Substitutions in a nanobody against a SmpA/OmlA domain lipoprotein

The target is a SmpA/OmlA domain-containing lipoprotein from Bacillales. The site spans several strands, with neighbouring loops and helical turns. The binder is a 114-residue nanobody, numbered sequentially rather than by an antibody scheme. Every structure and effect described here is computed, not measured.

Target sequence: MKAWVKLLFTLVLVFSLTACDKAFDGEKWSENPEERGSMMGSLQKKHELKGMTEDEIVELLGEPSSKQEEEEERQFVYYLGRASLGVDDSLLRLYFSEDGIVESYRITND

Starting nanobody: QVQLVESGGGLVQVGGSLRLSCVVSGSVRKIDIVGWYRQAPGKRREMVADIIGSSFILYAGSVKGRFTISRDNAKKTSYLQMNNVKPEDTGVYYCRLLVEGNYWGQGTQVTVSS

The two are predicted to dock like this:
């Protein structure tokens, strides 16, 4: 296989990955929940979610889809839409410490 | 327009069971959340259970293991099965639908008597 064809193959793969990763935009996040999963890469690059307060998360992402307020399981849940290659829904789950800051977060596919 | 109608509330003895139903009428697109909330006198409305997306379920800690949320998409109906009820479960129960905003039913009273 000629070198320029291999280069084209590489460029297509890189472009495909880039094309699937949308820039995070607070208005689009609010208006189109089904597209939230595609913004997660950009969101994570632009913002260090760990260490943010509940109020800062709400300012950034809006009201959560659901939340649990019990101290040992305090979390915000954001619906991210359907996973692109599957039929499962994606969720962003943010877990808060006793001090009210994001201690950890996960993206889960159910 | 979207309307939610709860049913199944009433008087139940401590330790008993009750099943609430919520029928959704009207034209709805994709449903992001189907849930049940409750409000006791003098308190804020609180989450009891939410189904988020297709299958993720979140319960309030006070009802885990006693209550079960489910839904029947063909009937546009959600259910809250309340088992082993306690006096603190007394309140008005509201069904919730999140589509492009929050929709609430009118509420159904549940009263737990000793």
């Amino acid at each position: 296989m000629k070198a320029w064809v291999k280069l084209l193959f590489t460029l297509v793969l890189v472009f495909s990955l880039t094309a699937c990763d949308k820039a995070f935009d607070g208005e689009k996040w609010s208006e189109n929940p089904e597209e939230r999963g595609s913004m997660m890469g950009s969101l994570q690059k632009k913002h260090e979610l760990k260490g943010m307060t509940e109020d800062e998360i709400v300012e950034l992402l809006g009201e959560p889809s659901s939340k649990q307020e019990e101290e040992e399981e305090r979390q915000f849940v954001y619906y991210l839409g359907r996973a692109s290659l599957g039929v499962d829904d994606s969720l962003l789950r943010l877990y808060f410490s006793e001090d009210g800051i994001v201690e950890s977060y996960r993206i889960t596919n159910d | 327009q979207v309307q939610l109608v709860e049913s199944g509330g009433g008087l139940v003895q401590v330790g008993g069971s009750l099943r609430l139903s919520c029928v959704v009428s009207g034209s709805v697109r994709k449903i992001d959340i189907v849930g049940w909330y409750r409000q006791a006198p003098g308190k804020r409305r609180e989450m009891v259970a939410d189904i988020i997306g297709s299958s993720f379920i979140l319960y309030a800690g006070s009802v885990k293991g006693r209550f079960t949320i489910s839904r029947d998409n063909a009937k546009k109906t959600s259910y809250l099965q309340m088992n082993n009820v306690k006096p603190e479960d007394t309140g008005v129960y509201y069904c919730r639908l999140l589509v492009e905003g929050n929709y609430w039913g009118q509420g159904t009273q549940v009263t737990v008597s000793s």

Each mutant is made from and compared with the baseline, the best design so far.

1. Ile52 in the binder's CDR2 packs against the target's Ser66, Val77 and Tyr79. Would swapping the baseline for the I52S mutant improve predicted binding? Result: No, a large setback. No reliable pose emerges, probably because serine is too small and polar to cover this partly hydrophobic patch.

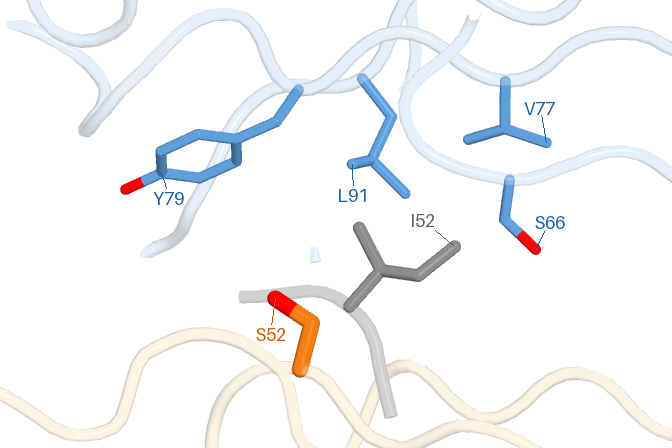
I52S beside the target's Ser66, Val77, Tyr79 and Leu91, with the old side chain gray, the new one orange and target residues blue. Dashes in these pictures mark polar contacts in a single prediction; some don't hold up in repeat predictions, and the text doesn't count them.

2. Phe56 in CDR2 rests on the target's Leu91, Arg93 and Asp110. Claim: F56H is predicted to bind better than the baseline. Agree or disagree? Result: Disagree; it fares far worse, with no dependable pose. Histidine may keep a ring's bulk without offering phenylalanine's hydrophobic contact.

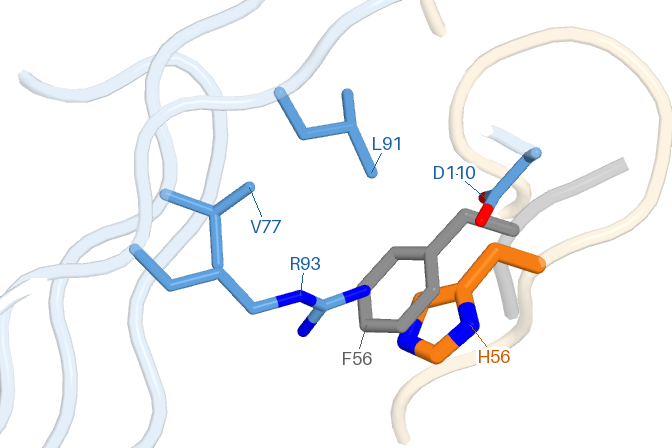
F56H with the target's Val77, Leu91, Arg93 and Asp110.

3. Lys30 in CDR1 forms a salt bridge with the target's Glu34 and a hydrogen bond to Tyr79, but lies near the positive Arg82. What does K30N do to predicted affinity? Result: It raises it, and K30N becomes the baseline. Asn30 holds no steady contact. The binder's Ile33 replaces its Asp32 against the target's Tyr79, and its Leu98 meets the target's Ser65. Relief of charge repulsion may outweigh the lost bonds.

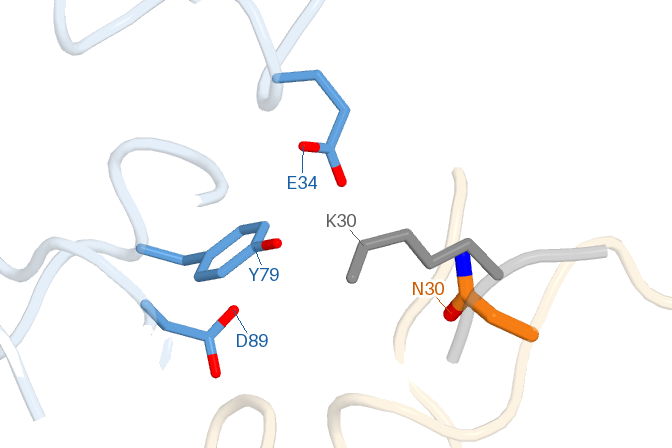
K30N with the target's Glu34, Tyr79 and Asp89.

4. Leu58 in CDR2 lies against the target's Lys67 and Gln68. What would you expect L58R to do to binding strength? Result: Probably weaken it greatly. The nanobody docks differently, with Arg58 forming a salt bridge to the target's Glu34 and a hydrogen bond to Tyr79. A long, positive side chain plausibly fits poorly at the original spot.

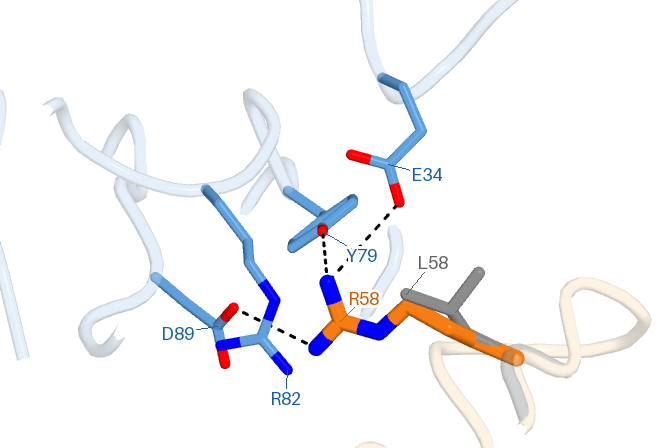
L58R with the target's Glu34, Tyr79, Arg82 and Asp89.

5. Asp50 in CDR2 presses against the target's Ser66 and hydrogen-bonds to it. Does D50R strengthen modelled binding? Result: No, it gets weaker. In a different pose, Arg50 bonds to the target's Tyr79 and Asp89 but also sits against the like-charged Arg82. Arginine is probably too long to preserve the Ser66 contact.

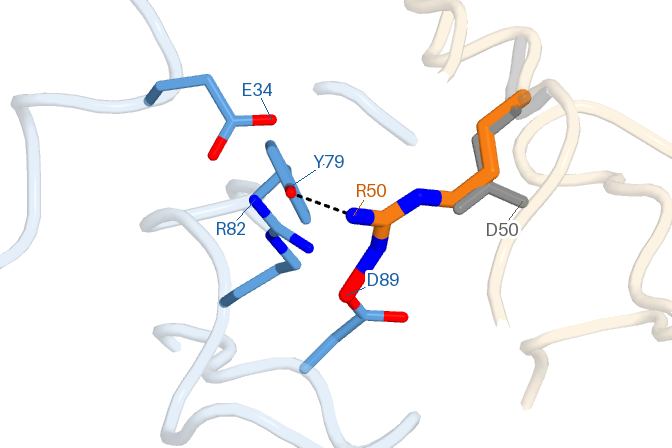
D50R with the target's Glu34, Tyr79, Arg82 and Asp89.

6. The binder's Leu58 still touches the target's Lys67 and Gln68. Would adopting L58Y improve predicted binding? Result: No, a large setback, and no trustworthy pose. Since uncharged tyrosine fares badly too, size may matter more here than charge.

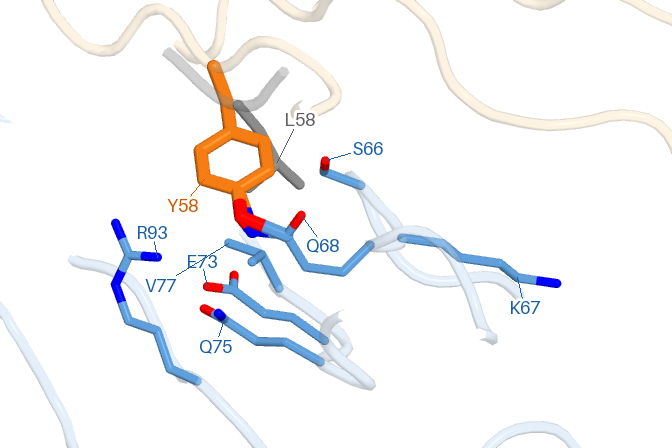
L58Y with the target's Ser66, Lys67, Gln68, Val77 and nearby residues.

7. Arg96 in CDR3 hydrogen-bonds to the backbone of the target's Ser65. Claim: R96W is predicted to bind better. Agree or disagree? Result: Disagree; it is far worse, and its placement is uncertain. A rigid aromatic ring probably cannot reach the backbone as flexible arginine does.

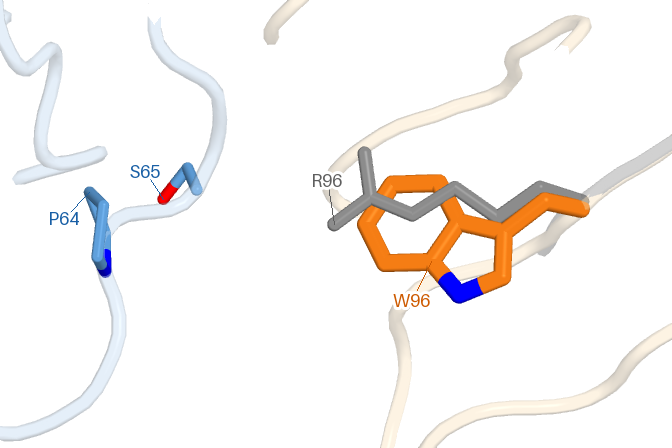
R96W with the target's Pro64 and Ser65.

8. The binder's Asp50 bonds to the target's Ser66, while its Leu58 contacts the target's Lys67 and Gln68. What does D50E/L58K do to predicted affinity? Result: It reduces it sharply, leaving no reliable pose. Both side chains lengthen, which may crowd the strand, but this mutant cannot separate their effects.

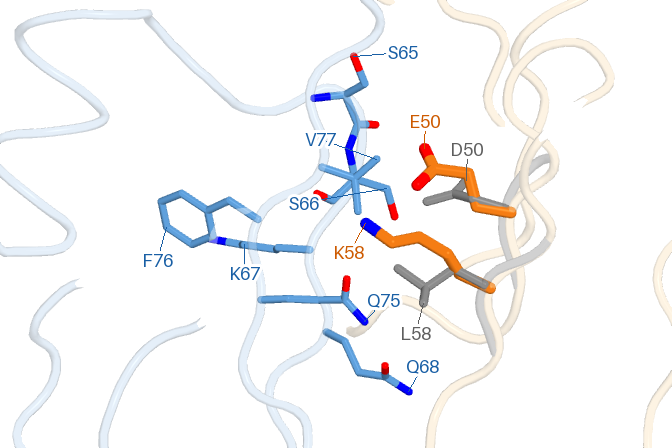
D50E/L58K with target residues including Ser65, Ser66, Lys67 and Gln68.

9. In this baseline, the binder's Phe56 covers the target's Val77, Leu91, Arg93 and Asp110. What would you expect from F56T? Result: Probably stronger binding, and F56T joins the baseline. Thr56 hydrogen-bonds to the target's Asp89 through both side chain and backbone. Framework residues Tyr37 and Met47 reach the target's Lys67 and Gln68, respectively, though some packing by the binder's Ile33 and Ile52 is lost. The ring is thus dispensable, perhaps because a short hydroxyl side chain can engage Asp89 instead.

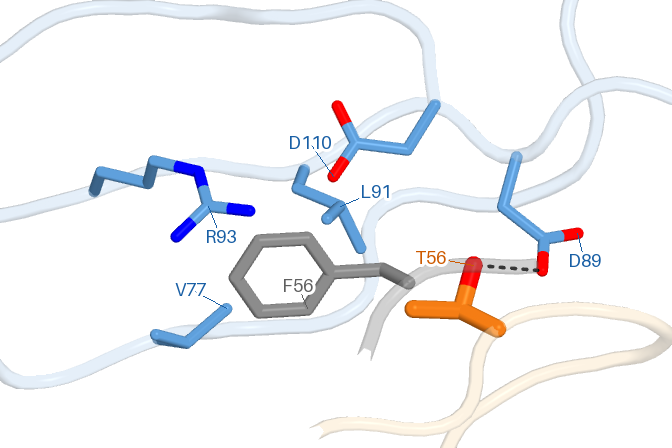
F56T with the target's Val77, Asp89, Leu91, Arg93 and Asp110.

10. Gly53 in CDR2 only grazes the target's Tyr79 and Asp89. Does G53Y strengthen predicted binding? Result: No, it stays about the same, and the baseline stands. Tyr53 settles against the target's Pro33 and Tyr79, but the binder's Ser54 and Ser55 lose hydrogen bonds to the target's Asp89. Gain and loss seem to cancel.

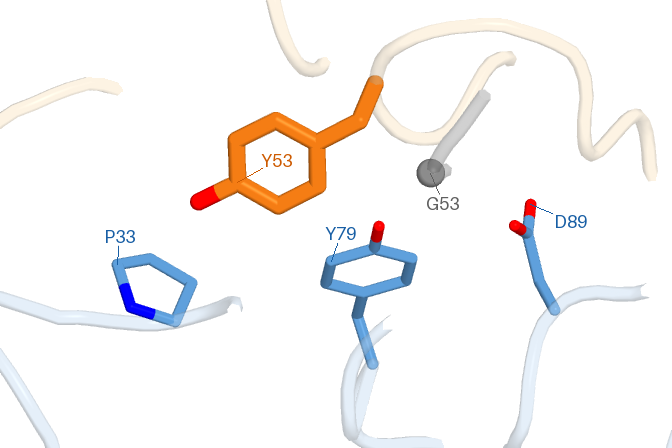
G53Y with the target's Pro33, Tyr79 and Asp89.

11. The binder's Asp50 retains its hydrogen bond to the target's Ser66. Would switching to D50E alone improve modelled binding? Result: No, a large setback, without a dependable pose. The charge is unchanged, so one extra methylene probably spoils a close fit. This substitution could by itself account for mutant 8.

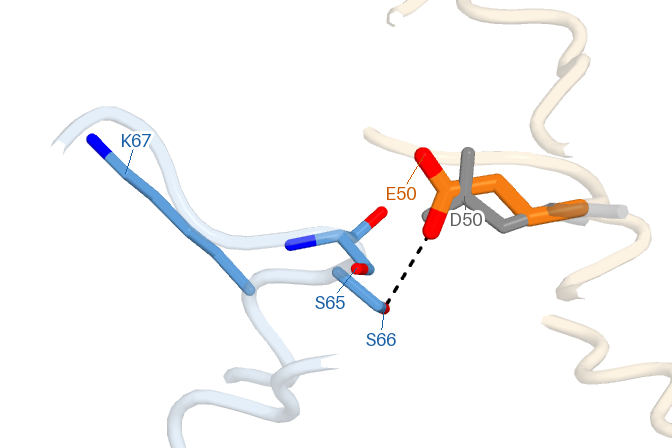
D50E with the target's Ser65, Ser66 and Lys67.

12. Leu98 in CDR3 leans on the target's Glu63. Claim: L98Q is predicted to bind better. Agree or disagree? Result: Disagree; it does worse. Gln98 hydrogen-bonds to the target's Ser65 and Glu63 backbone, while the binder's Asp32 approaches the like-charged target Glu34. The new bonds may not repay the lost packing and the cost of shedding water.

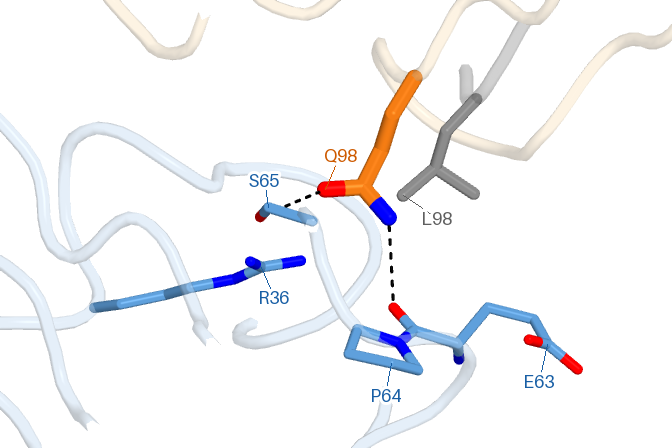
L98Q with the target's Arg36, Glu63, Pro64 and Ser65.

13. Ile33 in CDR1 packs against the target's Ser65, and Asn102 in CDR3 touches and hydrogen-bonds to the target's Glu63. What does I33S/N102A do to predicted affinity? Result: It raises it, and both substitutions are kept. Ser33 hydrogen-bonds to the target's Ser65 backbone, while Ala102 hardly reaches Glu63. The binder's Asp32 gains packing with the target's Pro33 and a salt bridge to Arg36, and its Asn30 bonds to the target's Glu31 backbone. Hydrogen bonds from the binder's Tyr37 and Ser54 disappear. CDR1 appears better seated, but neither substitution can be credited alone.

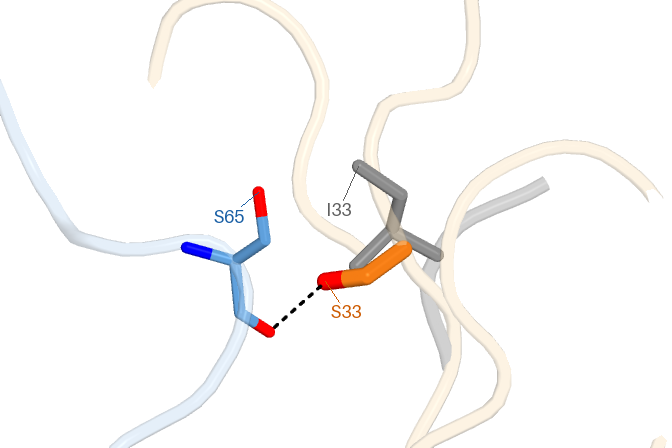
I33S with the target's Ser65.

14. Glu100 in CDR3 lies against the target's Ser30 and the like-charged Glu31. What would you expect E100K to do to binding? Result: Probably little, so Glu100 stays. Lys100 keeps the packing and forms salt bridges with the target's Glu27 and Glu31. The contacts do not explain why this brings no gain.

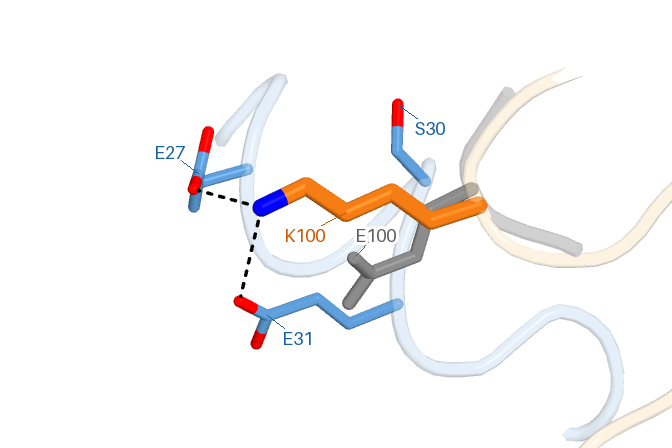
E100K with the target's Glu27, Ser30 and Glu31.

15. The binder's Ser33 hydrogen-bonds to the target's Ser65 backbone, and its Ser55 to the target's Asp89. Does S33L/S55V strengthen predicted binding? Result: No, it gets much weaker. Leu33 has no steady contact, and Val55 bonds to Asp89 only through backbone. The binder's Asn30 and Asp32 lose their hold on the target's Glu31, Pro33 and Arg36. Losing either hydroxyl, or both, could be responsible.

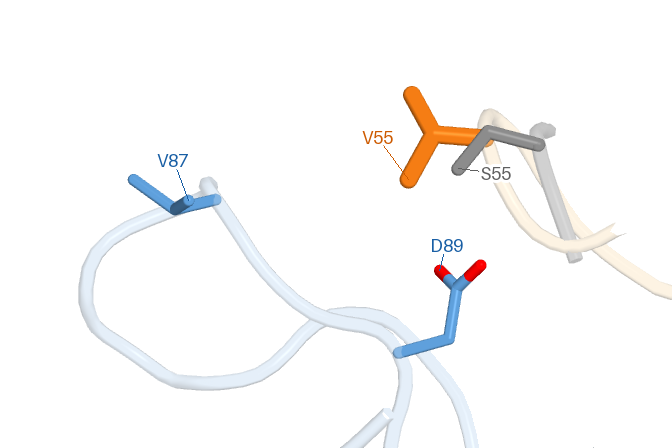
S55V with the target's Val87 and Asp89.

16. The binder's Asp32 touches the target's Pro33 and bonds to Arg36 and Ser65; its Arg96 hydrogen-bonds to the target's backbone at Pro64 and Ser65. Would adopting D32G/R96F improve predicted binding? Result: No, a large setback. The pose shifts, Gly32 holds no steady contact, and Phe96 merely brushes the target. Two polar anchors vanish together, so their likely shares in the loss are unknown.

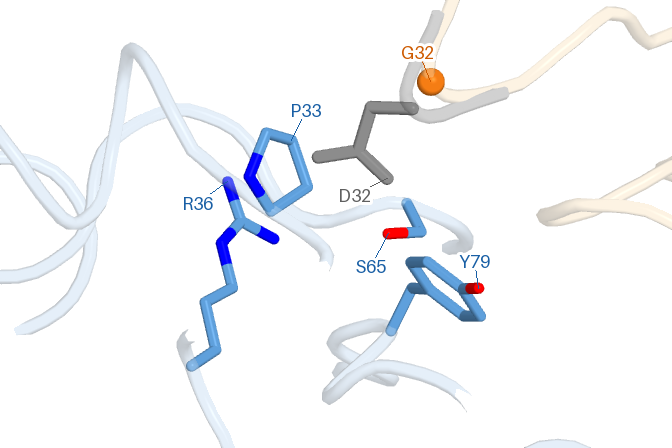
D32G with the target's Pro33, Arg36, Ser65 and Tyr79.

17. The binder's Asp32 still pairs with the target's Arg36, bonds to Ser65 and touches Pro33. Claim: D32T is predicted to bind better. Agree or disagree? Result: Disagree; it does worse. Thr32 packs against the target's Pro33 and Tyr79 but makes neither polar link, and the binder's Ser55 and Arg96 each lose a hydrogen bond. Packing apparently cannot replace the carboxylate.

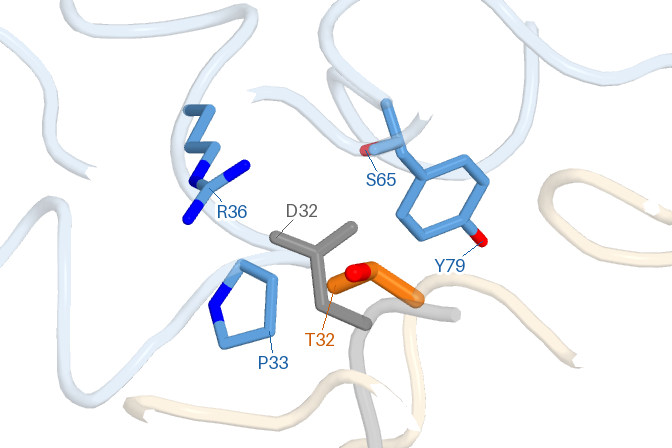
D32T with the target's Pro33, Arg36, Ser65 and Tyr79.

The best design overall is mutant 13, carrying K30N/I33S/F56T/N102A. It is predicted to bind far better than the starting nanobody, and its interface is modelled with confidence.

Final sequence: QVQLVESGGGLVQVGGSLRLSCVVSGSVRNIDSVGWYRQAPGKRREMVADIIGSSTILYAGSVKGRFTISRDNAKKTSYLQMNNVKPEDTGVYYCRLLVEGAYWGQGTQVTVSS

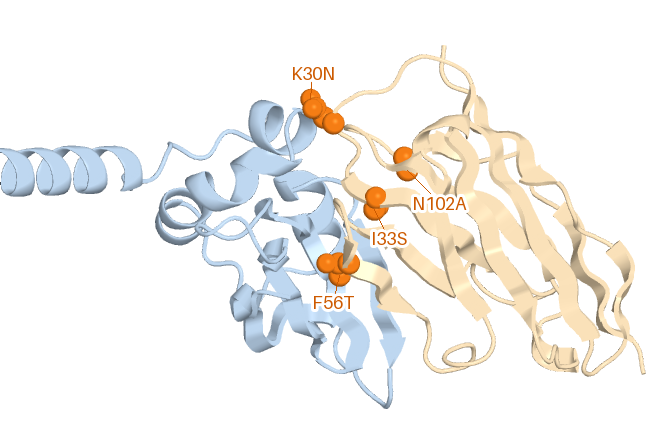
The final complex, with the target pale blue, the binder pale orange and side chains that differ from the start as orange spheres.

The predictions favor a close fit along the target's Glu63 to Gln68. On the binder, this means a short aspartate at 50 for the target's Ser66, arginine at 96 for its Pro64 and Ser65 backbone, and medium hydrophobic side chains at 52, 58 and 98. On one flank, they favor aspartate at binder position 32 facing the target's Arg36, neutral asparagine at 30 and, on evidence from paired substitutions only, serine at 33. On the other, they favor small hydroxyl side chains for the target's Asp89: threonine at 56 and, less certainly, serine at 55.

They disfavor longer or bulkier side chains at binder positions 50 and 58, aromatic rings at 96, histidine at 56, the polar replacements tried at 52 and 98, and loss of the charge at 32. Extra packing at 53 and new salt bridges at 100 bring no predicted gain, so an added contact is not enough reason to keep a substitution.